A phenylalanine in a loop, flanked by a tyrosine and a leucine, is the most distinctive residue of this site on an ArsR family transcriptional regulator from Methanomicrobia. The site also includes a second loop, two strands and helical surface bearing charges of both signs. The binder is a nanobody of 119 residues. All structures and effects on binding described here come from computation, not experiment.

Target sequence: MNSSLNDINYEKLEKLPPSAKLVFKTLEANGQMTQKDIIRETILPSRTVRYALNRLKEEKILLERFYFLDSRQSLYEIKRPMSNALAV

Starting nanobody: EVQLVESGGGLVQPGGSLRLSCAASGFEFRRYFMSWVRQAPGKGLEWVATIHPRGNRADYVDSVKGRFTISRDNAKKSLYLQMNSLRAEDTAVYYCARPGDSIDQPFYRGQGTLVTVSS

A model of the two together, with the target as the first chain:
């Protein structure tokens, strides 16, 4: 089942613009990142990163979570097969 | 299940040092921001430090900058806080914390480890 979800993500990703692919690969390699972290690592303009993140979120490829230190920022991560046990 | 277990607290004199440890299990440790938070007697939680998943960047509350160092070992699934030049106001229960998975669980923490700084 986990490989099935990964296959679906990659099919969706193939149809997305290069900026979204770069942001995905960056998150895949690094784990959780803020938007500022992504901009720093990819060297993409901030508007481009925001667009890429929105596209990935629309396709259900990534998750957005509150950043404990600053609720005005979000932590982004690649969606993994979710376990309700981890949410408890 | 997410588990975080803090250790290394104790009684120390002002100016002394301690190193706190946190053993993590039940999640892919290397992919998460990790933080130390503390609670002084009769006070609310205070954020102390945060370290990025790869360990390449860290942020600190102003009151501990230059004295505390957060670090992590992703192979051992462990988080650390080196505390130097300790002061009485650093007395608190220290908690290891991880961002939560949902709006109903905004963060996880362990049982904490007590640090007492006293003459």
């Amino acid at each position: 089942m986990n490989s099935s979800l990964n296959d679906i993500n990659y099919e969706k990703l193939e149809k997305l613009p290069p900026s979204a692919k770069l942001v995905f690969k960056t998150l895949e390699a690094n784990g959780q990142m803020t938007q500022k972290d992504i901009i720093r690592e990819t060297i993409l303009p901030s508007r481009t990163v925001r667009y890429a993140l929105n596209r990935l979120k629309e396709e259900k490829i990534l998750l957005e979570r509150f950043y404990f230190l600053d609720s005005r920022q979000s932590l982004y991560e690649i969606k993994r097969p979710m376990s309700n046990a981890l949410a408890v | 299940e997410v588990q975080l277990v803090e250790s290394g607290g104790g009684l120390v004199q002002p100016g002394g040092s301690l190193r706190l440890s946190c053993a993590a299990s039940g999640f892919e440790f290397r992919r998460y921001f990790m933080s130390w938070v503390r609670q002084a007697p009769g006070k609310g939680l205070e954020w102390v430090a945060t370290i990025h998943p790869r360990g390449n960047r860290a942020d600190y509350v102003d009151s501990v900058k230059g004295r505390f160092t957060i670090s992590r070992d992703n192979a051992k699934k462990s988080l650390y806080l080196q505390m130097n030049s300790l002061r009485a106001e650093d007395t608190a229960v220290y908690y290891c914390a991880r961002p939560g998975d949902s709006i109903d669980q905004p963060f996880y923490r362990g049982q904490g480890t007590l640090v007492t700084v006293s003459s």

Numbering runs sequentially along each chain and follows no antibody scheme. At the start, the target's phenylalanine, F68, lies against binder V37, W47 and F107, while CDR1 runs along target G31 and Q32. Each variant is compared with the parent, the best design up to that point.

## Variant 1: R31Y/D101T

Predicted affinity is higher with R31Y/D101T, which becomes the parent. In CDR1, R31 hydrogen-bonds to the backbone of target L27 and E28, but holds its positive charge near target R80. Y31 gives up those bonds and instead rests against R80 and hydrogen-bonds to it, keeping the contacts with target G31 and Q32. In CDR3, T101 loses a backbone hydrogen bond to target R65. The binder also shifts, drawing V37 and W47 off target F68. Relief of charge repulsion is a plausible reason for the gain, though neither replacement is tested alone.

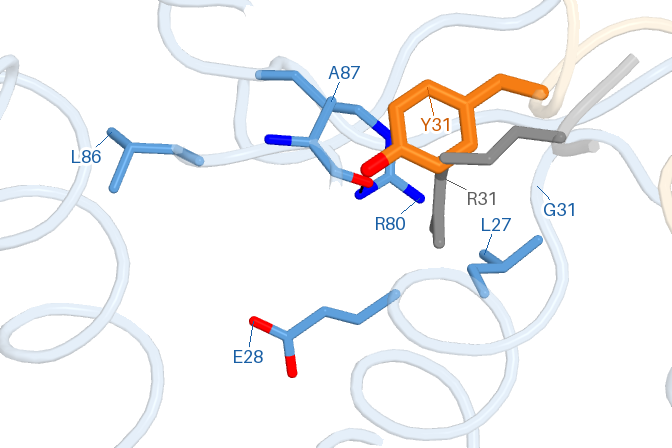
R31Y near target L27, E28, G31 and R80, with the old side chain gray, the new one orange and target residues blue. The close-ups each come from a single predicted structure, whose polar contacts are dashed; the discussion ignores those that don't recur across predictions.

## Variant 2: H52R

The single CDR2 replacement H52R raises predicted affinity and is carried forward. Histidine offers target D37 a hydrogen bond, whereas the longer, positively charged arginine lies against it and forms a salt bridge. Binder F33 also gains contact with target T34 and Y67. The new charge comes close to target R40, but pairing with the aspartate appears to outweigh that cost.

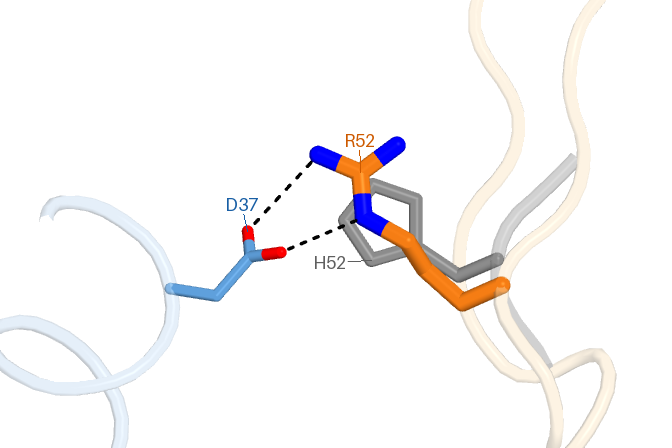
H52R beside target D37.

## Variant 3: Y31D/R54F

With Y31D/R54F, predicted affinity is far lower, so the parent stays. D31 keeps the backbone hydrogen bond with target Q32 but loses the tyrosine's packing against target G31 and R80, and forms no salt bridge in return. In CDR2, F54 touches target A29 and N30 but cannot supply arginine's hydrogen bond to N30. Either loss could contribute to the drop.

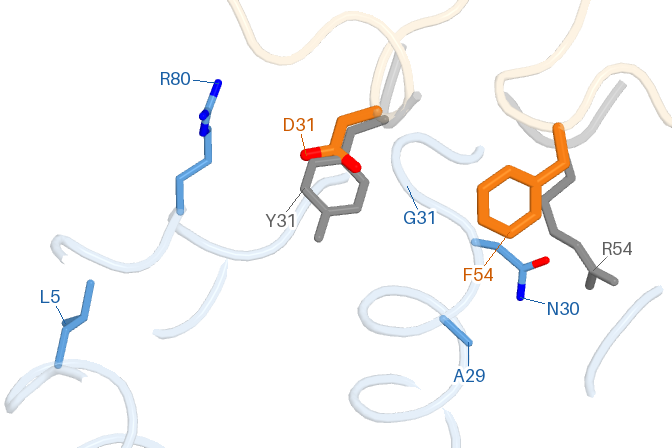
Y31D/R54F with target A29, N30, G31 and R80.

## Variant 4: Y31Q/S102I

Y31Q/S102I lowers predicted affinity and is set aside. Q31 reaches target R80 and hydrogen-bonds to it, but no longer covers target G31. Position 102, in CDR3, makes no lasting contact as either residue. The binder moves, gaining contacts with target F68 while its F33 leaves target M33 and T34 and its P99 leaves target L75. A polar link to R80 may be a poor substitute for the ring's broader surface.

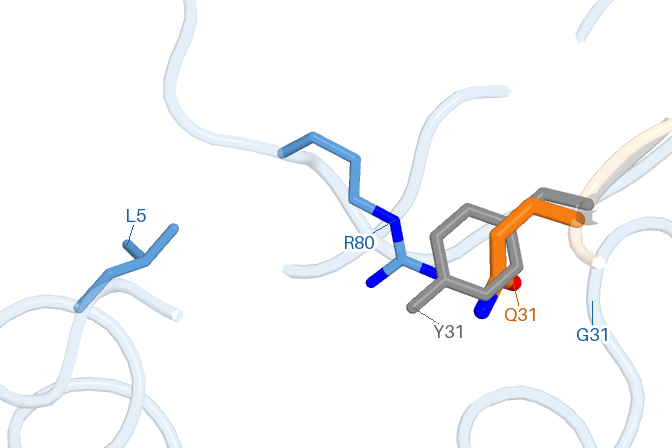
Y31Q with target L5, G31 and R80.

## Variant 5: I103P/F107D

Two CDR3 replacements, I103P/F107D, give higher predicted affinity, and both enter the parent. F107 leaves target F68, and the aspartate in its place forms a salt bridge with target R65. P103 takes up contact with F68, where isoleucine had no steady partner.

The binder resettles so that its F33 and T50 also meet F68 and its D59 meets target L69, at the expense of contacts with target G31, M33 and T34. The likely lesson is that an aromatic contact can be traded for a charge pair when other residues take over the nonpolar surface. The credit belongs to the two replacements jointly.

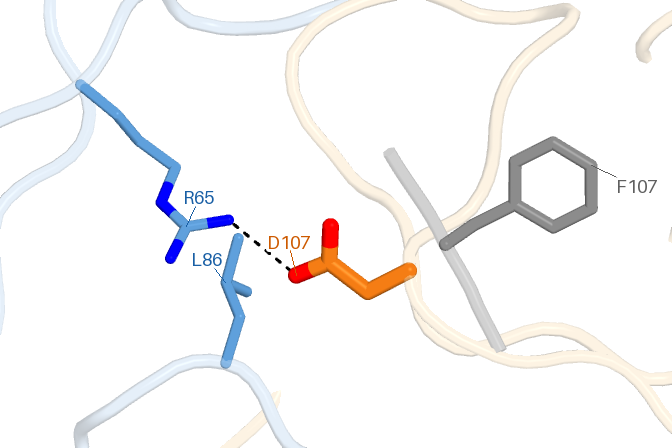
F107D with target R65 and L86, the old binder laid onto the new pose.

## Variant 6: S102L/Y108L

Predicted affinity is essentially unchanged by S102L/Y108L, and the parent is kept. Residue 102 only grazes target F68 as serine or leucine, and residue 108, also in CDR3, has no steady contact in either form. Binder T101 gains a contact with target F66, without evident benefit. Nonpolar side chains presumably add little where they have so little to lie against.

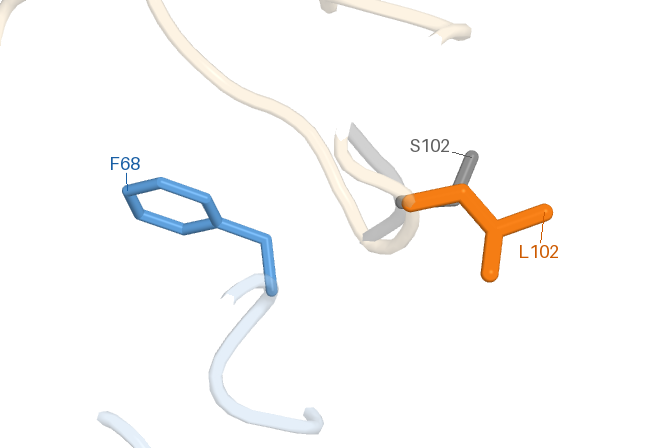
S102L near target F68.

## Variant 7: R57I

R57I, in CDR2, leaves predicted affinity about level and is not adopted. The arginine lies against target R40 despite their like charges, and isoleucine keeps the contact while removing the charge. This suggests that the repulsion costs little here, perhaps because flexible surface side chains are screened by water.

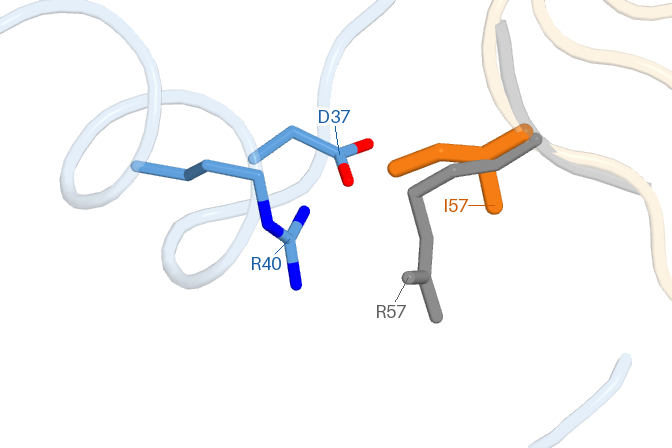
R57I with target D37 and R40.

## Variant 8: Y31N/D59W

The pair Y31N/D59W has lower predicted affinity than the parent and is dropped. N31 retains the contacts with target G31 and Q32 but falls short of target R80. In CDR2, W59 lies against target L69 as the aspartate did, and binder T50 gains contact with that leucine too. The missing R80 contact is the visible loss, although a cost from the bulky tryptophan cannot be excluded.

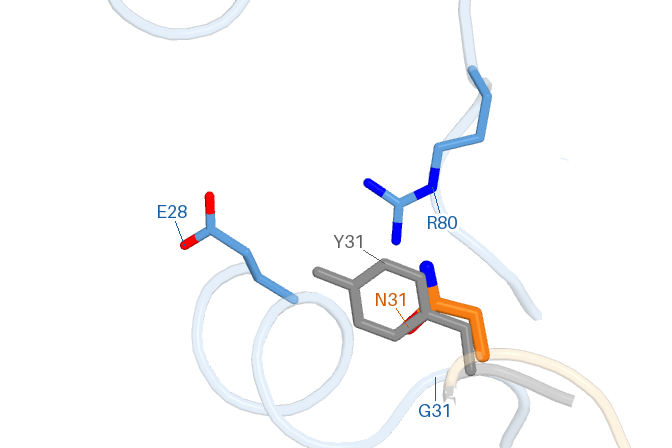
Y31N with target E28, G31 and R80.

## Variant 9: T50S/G100K

Predicted affinity falls with T50S/G100K, so neither replacement is kept. In CDR2, S50 still meets target F68, though with one methyl group fewer. In CDR3, G100 brushes target R65, F66 and F68, while K100 brushes only F68, and neighbouring T101 gains a backbone hydrogen bond with target F66. These contacts do not clearly explain the result. Reduced nonpolar surface and the loss of glycine's backbone freedom are both possibilities.

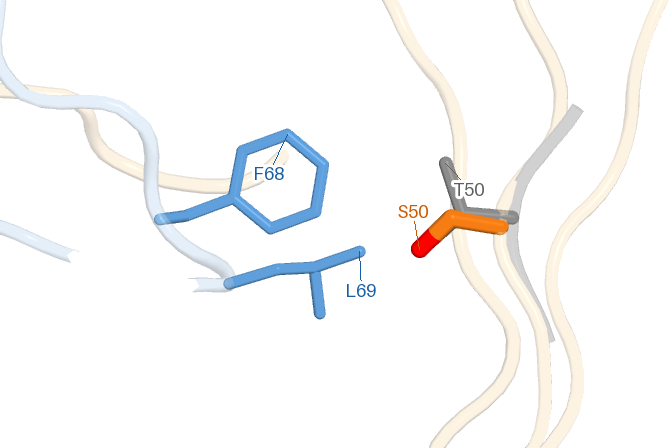
T50S with target F68 and L69.

## Variant 10: R52Y/P99S

R52Y/P99S makes predicted affinity much lower and is discarded. Y52 touches target D37 and hydrogen-bonds to it, but the salt bridge is gone. In CDR3, S99 exchanges proline's contact with target F68 for a hydrogen bond to target Q32.

As the binder shifts, its S35 and V37 replace its F33 and T50 against F68, its D59 leaves target L69, and its R98 approaches the like charge of target R65. The new hydrogen bonds apparently cannot repay a lost charge pair and disturbed nonpolar packing.

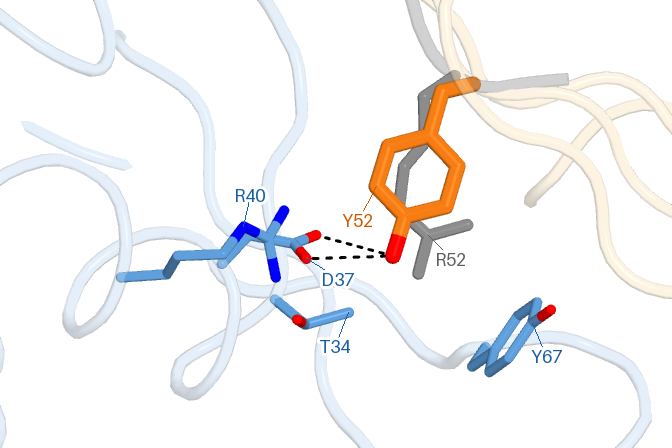
R52Y with target T34, D37, R40 and Y67.

## Variant 11: Y31N/P99Y

For Y31N/P99Y, predicted affinity is lower, and the parent stands. N31 again loses target R80. Y99 reaches more of the target than proline does, lying against Y67, F68 and L75 and making hydrogen bonds with R65 and the F68 backbone. Binder F33 and T50, however, lose F68 as W47 gains it. The tyrosine may displace useful neighbours, but Y31N also appears in variant 8 and could account for the decline itself.

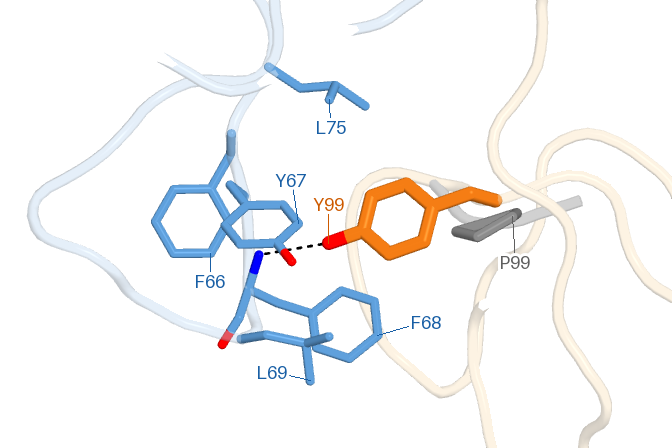
P99Y with target F66, Y67, F68, L69 and L75.

## Variant 12: S35P/S102G

Combining S35P/S102G gives lower predicted affinity, and the variant is not retained. At the end of CDR1, P35 turns serine's glancing contact with target F68 into a fuller one, while G102 loses its own faint contact. Binder F33, W47 and T50 gain contacts with target M33, F68 and L69, respectively, so the interface offers no clear explanation. The cost may lie in the backbone, since proline fits poorly in a strand and glycine loosens a loop.

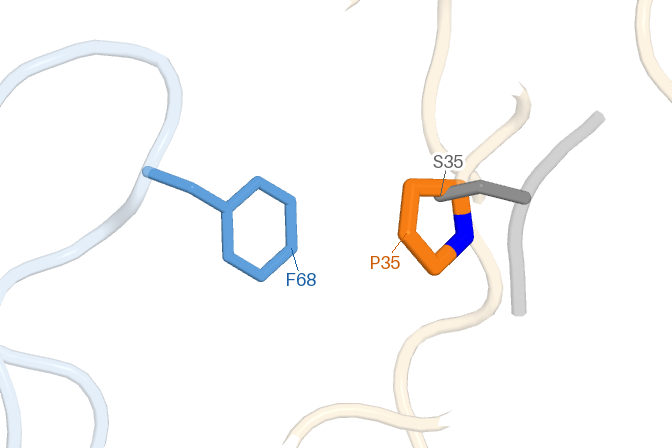
S35P beside target F68.

## Variant 13: F33I

Predicted affinity is far lower with F33I alone, so the phenylalanine stays. From CDR1, its ring spans target Q32, Y67, F68 and L75. Isoleucine preserves the backbone hydrogen bond to Q32 and the contacts with F68 and L75, but loses the packing against Q32 and Y67. The binder shifts, and new contacts from its T50 and T101 do not make up the difference. A broad, flat ring seems to bridge the two target loops in a way that a smaller, branched side chain cannot.

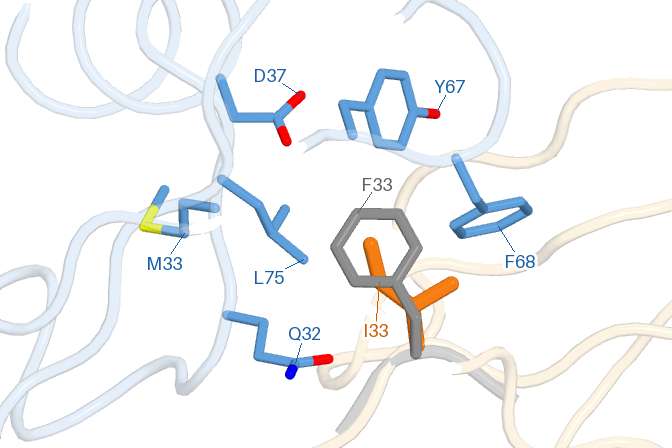
F33I among target Q32, M33, Y67, F68 and L75.

## Variant 14: Y31L/R52N

Y31L/R52N roughly matches the parent in predicted affinity and does not displace it. L31 reproduces the tyrosine's contacts with target G31, Q32 and R80, suggesting that this position need not be aromatic. N52 loses target D37, but binder R57 forms a salt bridge with that aspartate instead. Elsewhere, binder R54 lets go of target N30, and binder R30 hydrogen-bonds to the backbone of target A29. Compensation by R57 may explain why the loss of R52 is tolerated here.

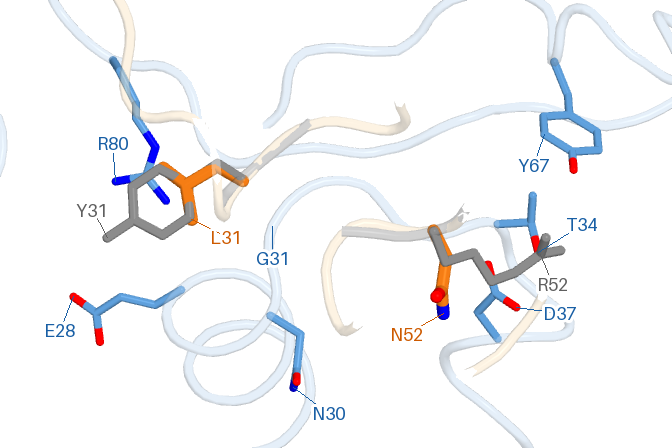
Y31L/R52N with target N30, G31, D37 and R80.

## Variant 15: S35W

On its own, S35W lowers predicted affinity, and serine is retained. The tryptophan lies against target F68, which serine scarcely reaches, and binder W47 joins it. Meanwhile binder F33 and P99 lose their contacts with that ring, so the added bulk probably disrupts a better arrangement. As in variant 12, closer contact from position 35 brings no predicted benefit.

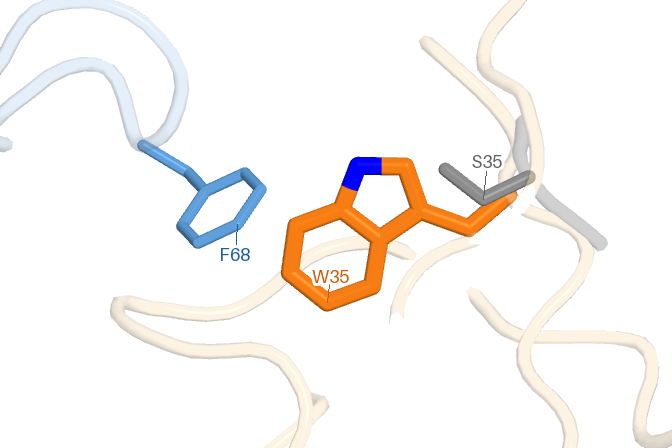
S35W beside target F68.

## Variant 16: R54K/S102Q

There is no appreciable change in predicted affinity with R54K/S102Q, and the parent remains. Like the arginine in this parent, K54 touches target N30, hydrogen-bonds to it and forms a salt bridge with target E41. Q102 only skims target F68, as serine does. Either long, positive side chain appears to serve at position 54.

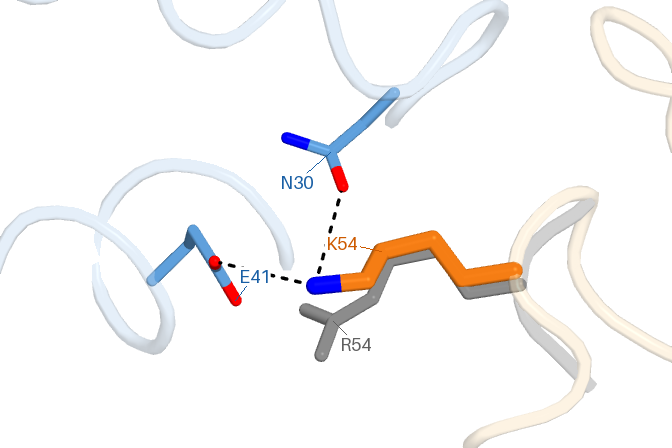
R54K with target N30 and E41.

## The resulting design

The best design overall is variant 5, which carries R31Y/H52R/D101T/I103P/F107D. Its predicted affinity is far higher than that of the starting nanobody, and its interface is modelled with confidence.

Final sequence: EVQLVESGGGLVQPGGSLRLSCAASGFEFRYYFMSWVRQAPGKGLEWVATIRPRGNRADYVDSVKGRFTISRDNAKKSLYLQMNSLRAEDTAVYYCARPGTSPDQPDYRGQGTLVTVSS

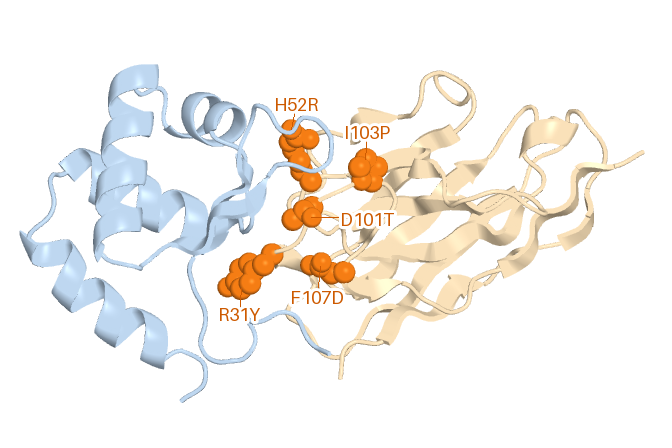
The whole final complex, with the target pale blue, the binder pale orange and side chains that differ from the start as orange spheres.

## What this target wants from a binder

The predictions favor an aromatic ring at binder position 33, spanning target Q32, Y67, F68 and L75, with the compact binder residues T50, P99 and P103 gathered around F68. At binder position 31, they favor an uncharged side chain that covers both target G31 and R80, as tyrosine and leucine do.

Around this core, the predictions favor complementary charges: binder arginine at 52, or possibly 57, for target D37; arginine or lysine at 54 for target E41 and nearby N30; and aspartate at 107, tested together with P103, for target R65. Binder positions 102 and 108 contribute little direct contact.

The changes most clearly disfavored are isoleucine at binder position 33 and tryptophan at 35. Paired replacements also argue, less directly, against aspartate, asparagine or glutamine at 31, proline at 35, replacing P99, and leaving target D37 without a positive partner. In these models, an added contact is a poor bargain when it displaces residues already fitted around target F68.